The target is a DUF4288 domain-containing protein.

Target sequence: MQHNMYAVKLLFESVHSGEPDSTKMDGHYEENHDTLFEESIILVKASSSEEAHALSEQIAIQSEHTYVNMYDEQITWKFRKVLHVFELDDTSFETGKELYARFLHVKKNETVDTIVQTYYPEYK

Starting minibinder sequence: GVEVLGLTVGSSIYGFLLIKLAFKKDGQWKAVYVELPYKTEESSKEEIISSLKAVAEAQISDEEIRDALIEEVEKYLQ

This is the structural model for those sequences.
């Protein structure tokens, strides 16, 4: 059976539930917090893009996890969507190998600094 | 055993250290997350590791997973 390698981008959402323990609240706790999402790229061996998509969904669901934070809030990382399936041309890895590529459309007058600040503020 | 697939370090919604270990164990893809009461720029390696060990002991029952998490974070912090 012929198999190819795929790079698959996944989206997870951090879902808060339950009530925090009021005795653990401090000055850092905020009720009106932002929402946190996680992008993840995984490798999937499959016979087709459709199979890679299906396998990646199974992997993402198996990776869902629930834990309790320092305020006793219940946090669940929920799988939301397969964002992209990218077929790799070969299976060798070496410096310069492209593992993922996507075209982004942005407004004409946006700068590189603005794009980085908007989408990657932690990596400037 | 535990096959480490990746370590991700970032910030929780409250700005504290958020750590994810992705791994495979017993044919299953899994991840564990921990949040520590430290901000990355304000805490020593020793404080982070000590807190990580305490949180992992409290929240992760599998010793192999705990050991893998601690080891990967130690490598990240060096």
């Amino acid at each position: 059976m012929q198999h190819n390698m795929y790079a698959v981008k996944l989206l997870f959402e951090s879902v808060h539930s339950g009530e925090p323990d009021s005795t653990k609240m401090d000055g850092h706790y905020e009720e009106n917090h932002d929402t946190l999402f996680e992008e993840s790229i995984i490798l999937v061996k499959a016979s087709s893009s459709e199979e890679a998509h299906a396998l990646s969904e199974q992997i993402a669901i198996q990776s869902e996890h629930t834990y309790v934070n320092m305020y006793d809030e219940q946090i669940t990382w929920k799988f939301r969507k397969v964002l992209h399936v990218f077929e790799l041309d070969d299976t060798s890895f070496e410096t310069g190998k492209e593992l993922y590529a996507r075209f982004l459309h942005v407004k004409k007058n946006e700068t590189v600094d603005t794009i980085v600040q908007t989408y990657y503020p932690e990596y400037k | 055993g535990v096959e480490v697939l990746g370590l991700t370090v970032g910030s929780s919604i409250y700005g504290f250290l958020l750590i994810k270990l992705a791994f495979k164990k017993d044919g299953q893809w899994k991840a564990v997350y921990v949040e520590l009461p430290y901000k990355t720029e304000e805490s020593s390696k020793e404080e982070i590791i000590s807190s990580l060990k305490a949180v992992a002991e409290a929240q992760i029952s599998d010793e192999e997973i705990r050991d893998a998490l601690i080891e990967e974070v130690e490598k990240y912090l060096q």

Every structure and binding outcome here is a prediction from a modeled interface, not a measurement.

## Trial 1: Y14F and E35Q

The starting design is our template, the running best against which replacements are judged. Its loop residue Y14 touches target Y29, E30, H33 and Y71 and hydrogen-bonds to E73, while its E35 hydrogen-bonds to target Y67. Do Y14F and E35Q help, hurt or make no difference?

They hurt predicted binding, leaving no reliable pose. Losing the tyrosine hydroxyl or the glutamate charge could be responsible.

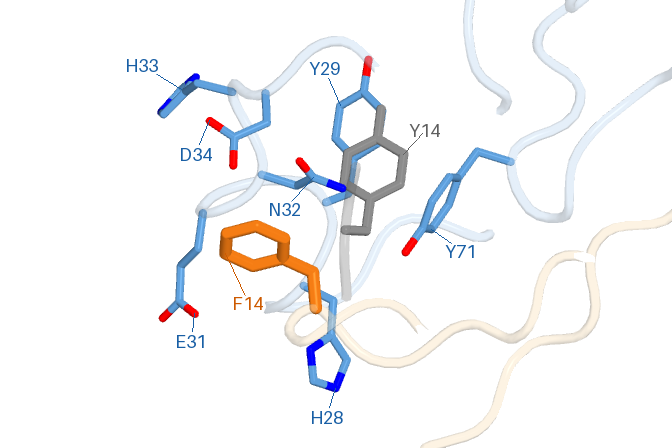
Y14F, with the old side chain in gray, the new one in orange, and target residues including Y29, H33 and Y71 in blue. These views use one predicted model apiece and draw its polar contacts as dashes; the text counts only contacts that most of the models share.

## Trial 2: K20Y and W29N

Binder K20, on strand 2, forms a salt bridge with target E38. Binder W29, on strand 3, rests against target I59 and Q62. Is it true that K20Y with W29N costs predicted binding?

True, and the loss is large. The variant cannot be placed with confidence, but removing both a charge pair and a broad aromatic surface is a plausible cause.

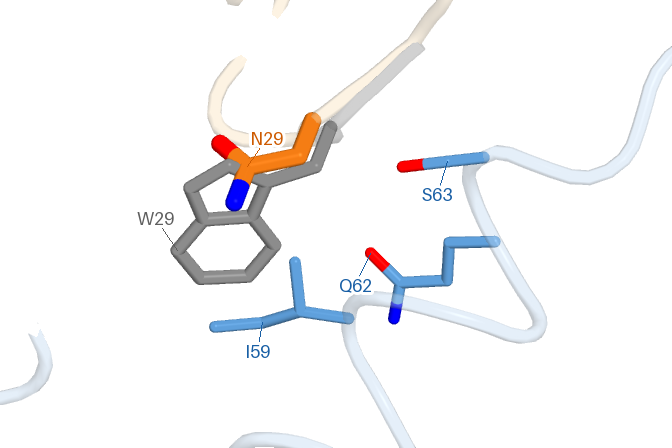
W29N, laid onto the earlier design's pose, with target I59, Q62 and S63.

## Trial 3: Y14Q and K20R

In the unchanged template, Y14 hydrogen-bonds to target E73 and K20 pairs with target E38. Do Y14Q and K20R compromise binding?

Yes, the prediction is weaker, and the pose is uncertain. Arginine keeps the positive charge whereas glutamine gives up the ring, so Y14Q is the chemical suspect, though the pair cannot be separated.

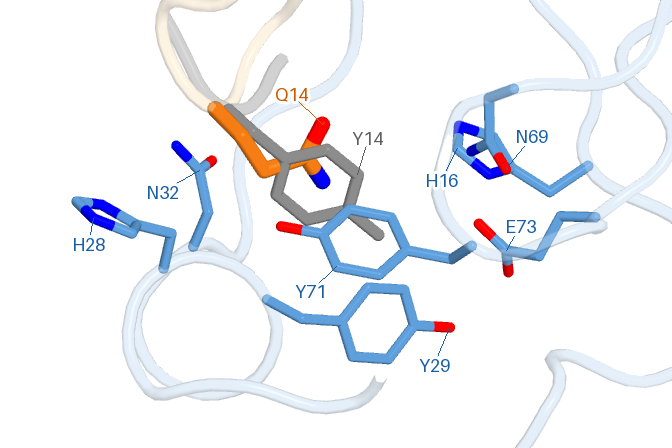
Y14Q among target residues including Y29, Y71 and E73.

## Trial 4: E35D

Binder E35, on strand 3, lies against target Y67 and N69, hydrogen-bonding to the former. Does E35D damage the interface?

No, predicted binding holds. The shorter aspartate reaches only N69, suggesting that the bond to Y67 is dispensable. A tie does not change the template, so E35 stays.

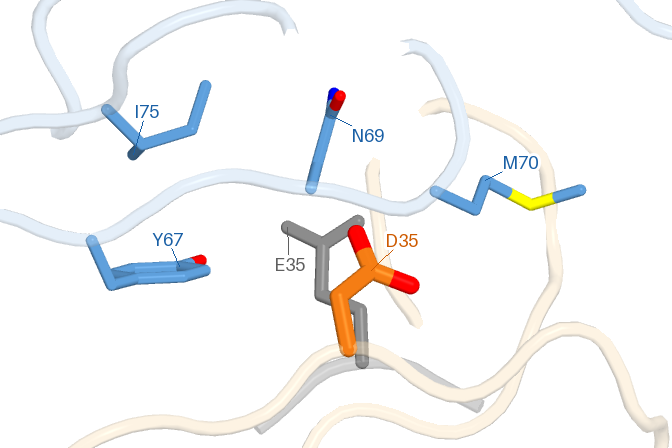
E35D with target Y67, N69, M70 and I75.

## Trial 5: Y33I

On the same strand, binder Y33 hydrogen-bonds to target E38 and nestles against H65, Y67 and W77. What should we expect from Y33I?

Predicted binding is comparable to the template's. Isoleucine touches the same target rings and has a backbone hydrogen bond with H65, which may offset the lost bond to E38. The template keeps Y33.

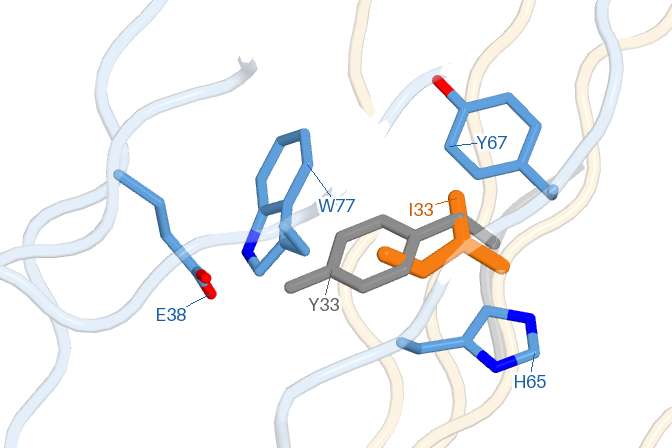
Y33I with target E38, H65, Y67 and W77.

## Trial 6: S11F, Y14V and Y33K

Binder S11, on strand 1, grazes target L36. Binder Y14 and Y33 sit among target rings, hydrogen-bonding to E73 and E38 respectively. Are S11F, Y14V and Y33K together helpful, harmful or neutral?

They are very harmful to predicted binding, and no dependable pose emerges. Removing both tyrosines may strip away too much packing, although the new bulk at position 11 could also contribute.

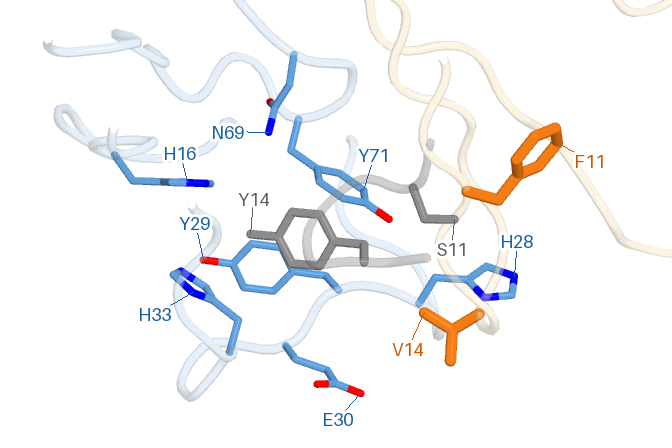
Y14V and S11F, laid onto the earlier design's pose, with target residues including Y29, H33 and Y71.

## Trial 7: K20R and E35Y

Binder K20 pairs with target E38, and binder E35 meets target Y67 and N69. Would K20R with E35Y cost the binder some of its grip?

Yes, predicted binding falls sharply, with no trustworthy pose to explain why. Both variants carrying K20R have now fared poorly, so arginine cannot be assumed harmless, though neither isolates it.

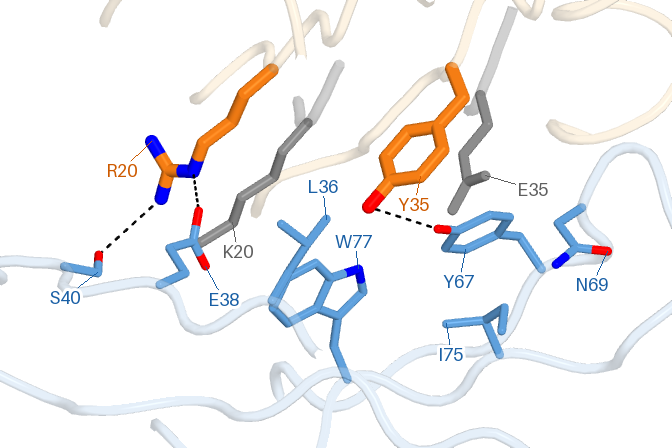
E35Y and K20R with target residues including E38, Y67 and N69.

## Trial 8: W29Y

Binder W29 leans on target I59 and Q62 and has a backbone hydrogen bond with Q62. Does W29Y compromise binding?

No, it is a predicted improvement, and W29Y joins the template. Tyrosine keeps the I59 contact and the Q62 bond, and its backbone now hydrogen-bonds to that of target S63. The smaller ring may let the strand settle more comfortably. Elsewhere, binder I13 trades target H16 for D34.

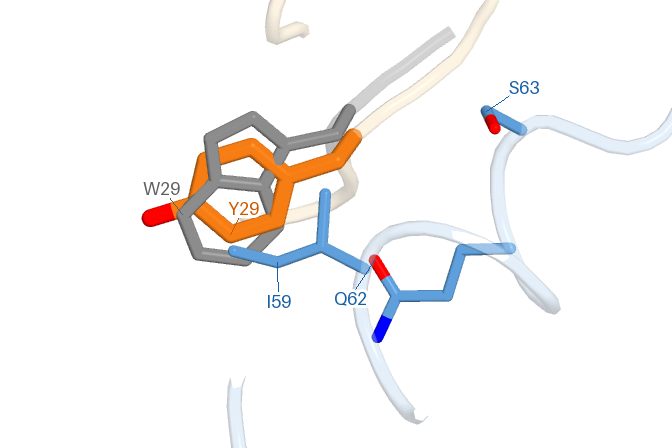
W29Y with target I59, Q62 and S63.

## Trial 9: A22S

Binder A22, on strand 2, makes no lasting contact with the target. Does A22S do the interface any harm?

No, binding is expected to hold. Serine also stays clear of the target, which probably explains why its hydroxyl matters so little. It is not carried forward.

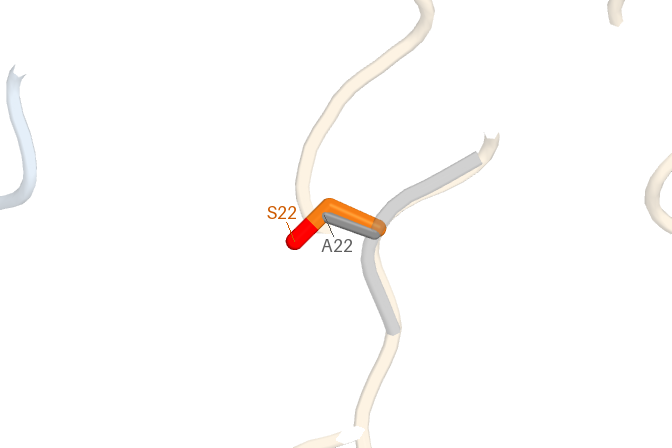
A22S, with no target residue close enough to be drawn.

## Trial 10: F16M, Y29T and Y33N

Binder F16, on strand 2, touches target H28 and M70. Binder Y29 meets target I59, Q62 and S63, and binder Y33 meets target E38, H65, Y67 and W77. What is the expected outcome of F16M, Y29T and Y33N?

Predicted binding is impaired. Methionine keeps both of its target neighbors, but threonine loses the S63 bond, and asparagine gives up E38 and W77 while hydrogen-bonding to H65. Shedding three rings at once may thin the interface too far.

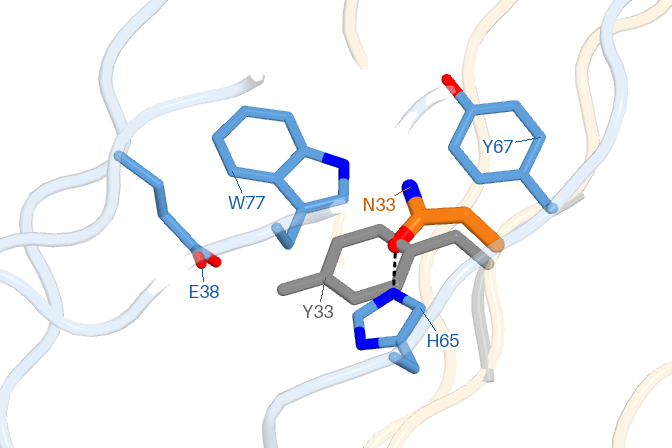
Y33N with target E38, H65, Y67 and W77.

## Trial 11: Y33S and Q59N

Binder Y33 still spans target E38, H65, Y67 and W77, while binder Q59, on helix 1, hydrogen-bonds to the backbone of target V68. Do Y33S and Q59N help, hurt or change nothing?

They help predicted binding, and both enter the template. Serine hydrogen-bonds to target H65 and touches Y67, while binder N59 has no lasting partner. Binder L18 now reaches target Y67, and binder K20 reaches target H65. A small residue at 33 may let strand 2 move in, although either replacement could account for the gain.

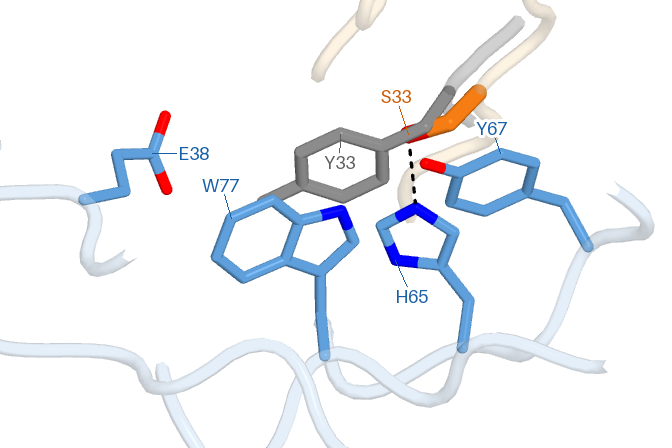
Y33S with target E38, H65, Y67 and W77.

## Trial 12: S33F

Binder S33 hydrogen-bonds to target H65 and sits beside Y67. Is it true that S33F gives up predicted binding?

True, a great deal of it. Phenylalanine contacts target H65, Y67 and W77, but serine's hydrogen bond disappears, as do the contacts just gained by binder L18 and K20. This single replacement supports the idea that a ring here keeps its neighbors away from the target.

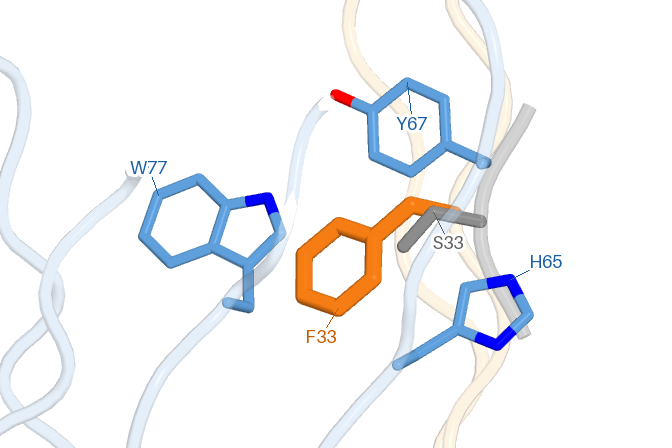
S33F with target H65, Y67 and W77.

## Trial 13: I13P, F16N and E74K

In the template, loop residue I13 touches target H16, T35 and L36. Binder F16 touches target H28, M70 and Y71, and binder E74, on helix 2, has no stable target contact. Do I13P, F16N and E74K compromise binding?

No, predicted binding improves, and the template takes all three. Proline rests on target H33 and L36, asparagine keeps M70 and hydrogen-bonds to Y71, and lysine remains unengaged. Binder E35 gains a hydrogen bond to target N69, and binder Y38 meets target H28. A stiffer loop and new polar bonds may both contribute, but the credit cannot be divided.

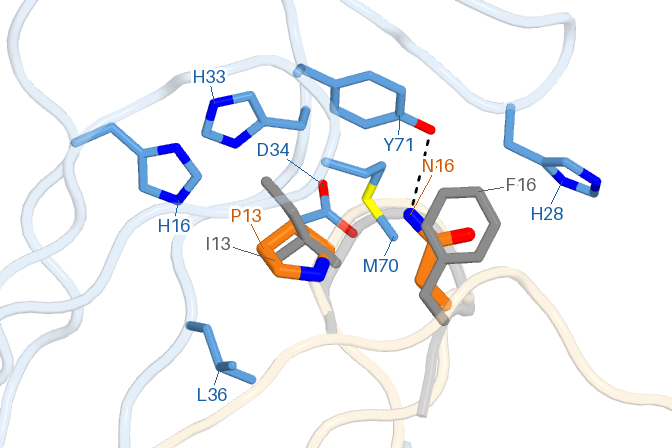
I13P and F16N with target residues including H33, L36, M70 and Y71.

## Trial 14: L18K and A31L

Binder L18, on strand 2, lies against target Y67, and binder A31, on strand 3, against target H65. Would L18K with A31L damage the interface?

Yes, predicted binding suffers badly. Lysine reaches target L36 and W77 and hydrogen-bonds to Y67, while leucine touches S63 and H65. However, binder N16 and E35 lose their bonds to target Y71 and N69. Placing a charge among hydrophobic groups, or crowding H65, may be the cost.

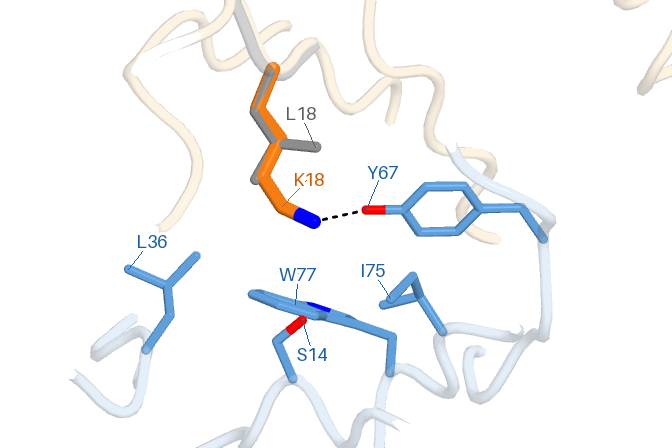
L18K with target residues including L36, Y67 and W77.

## Trial 15: S12I

Binder S12, on strand 1, only brushes target L36. How is S12I expected to compare with the template?

Predicted binding is much weaker. Isoleucine does settle against L36, but binder P13 and Y14 both lose target H33, and Y14 also loses target E30. The branched side chain seems to gain its contact by displacing the neighboring loop.

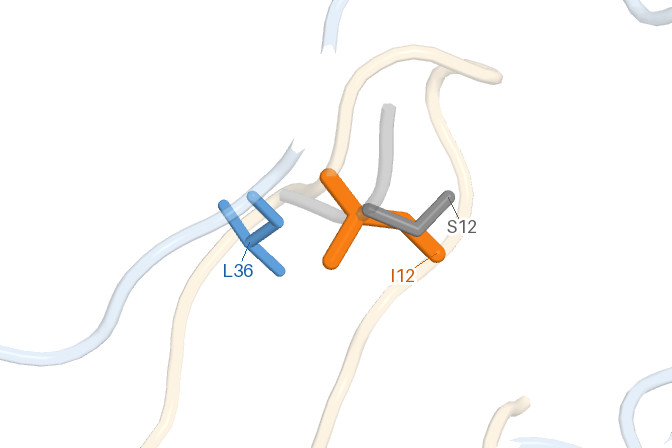
S12I with target L36.

## Trial 16: Y14N and Y38G

Binder Y14 is surrounded by target H16, H28, Y29, E30, H33 and Y71 and hydrogen-bonds to E73. Binder Y38, in another loop, touches target H28. Are Y14N and Y38G helpful, harmful or neutral?

They harm predicted binding, so the template stands. Asparagine retains only target Y71, glycine has no lasting contact, and binder N16 and E35 lose their hydrogen bonds to the target. Vacating the space around Y14 is a likely cause, though Y38G may share the blame.

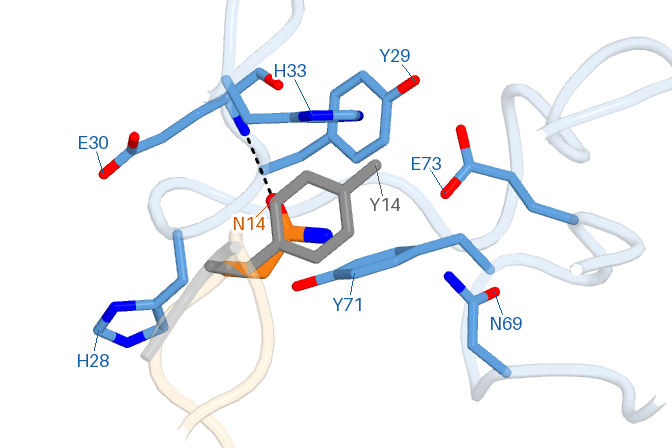
Y14N with target residues including H28, Y29, Y71 and E73.

## What this target wants from a binder

The best design carries I13P, F16N, W29Y, Y33S, Q59N and E74K, and is predicted to bind far better than the start.

Final sequence: GVEVLGLTVGSSPYGNLLIKLAFKKDGQYKAVSVELPYKTEESSKEEIISSLKAVAEANISDEEIRDALIEEVKKYLQ

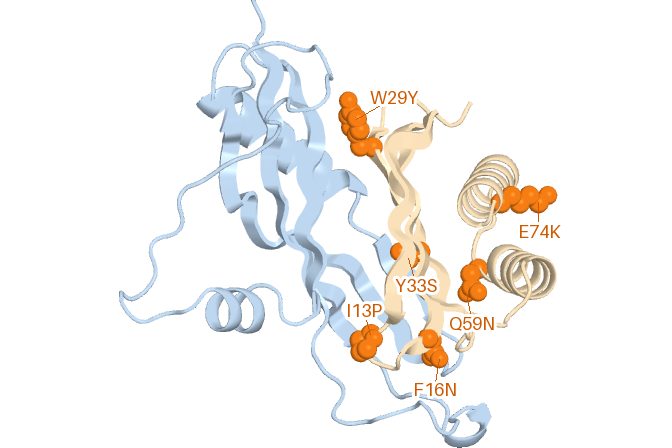
The whole final complex, with the target in pale blue, the binder in pale orange, and side chains that differ from the start as orange spheres.

The predictions favor tyrosine at binder position 14, with its ring among the target's loops and a hydrogen bond to target E73. They also favor lysine at 20, opposite target E38. Every variant that changes either does worse, although always alongside other replacements.

On binder strand 3, tyrosine is preferred to tryptophan at 29, beside target I59 and Q62. At 33, small, polar serine is strongly preferred to phenylalanine against target H65 and Y67. At 35, near target N69, either acidic residue serves in the starting design. Proline at 13 and asparagine at 16 are favored as part of a group with E74K.

The predictions argue against isoleucine at binder position 12, and against combining a charge at 18 with bulk at 31, where leucine and alanine fit well. On this target, a larger side chain can add contacts of its own while costing its neighbors theirs.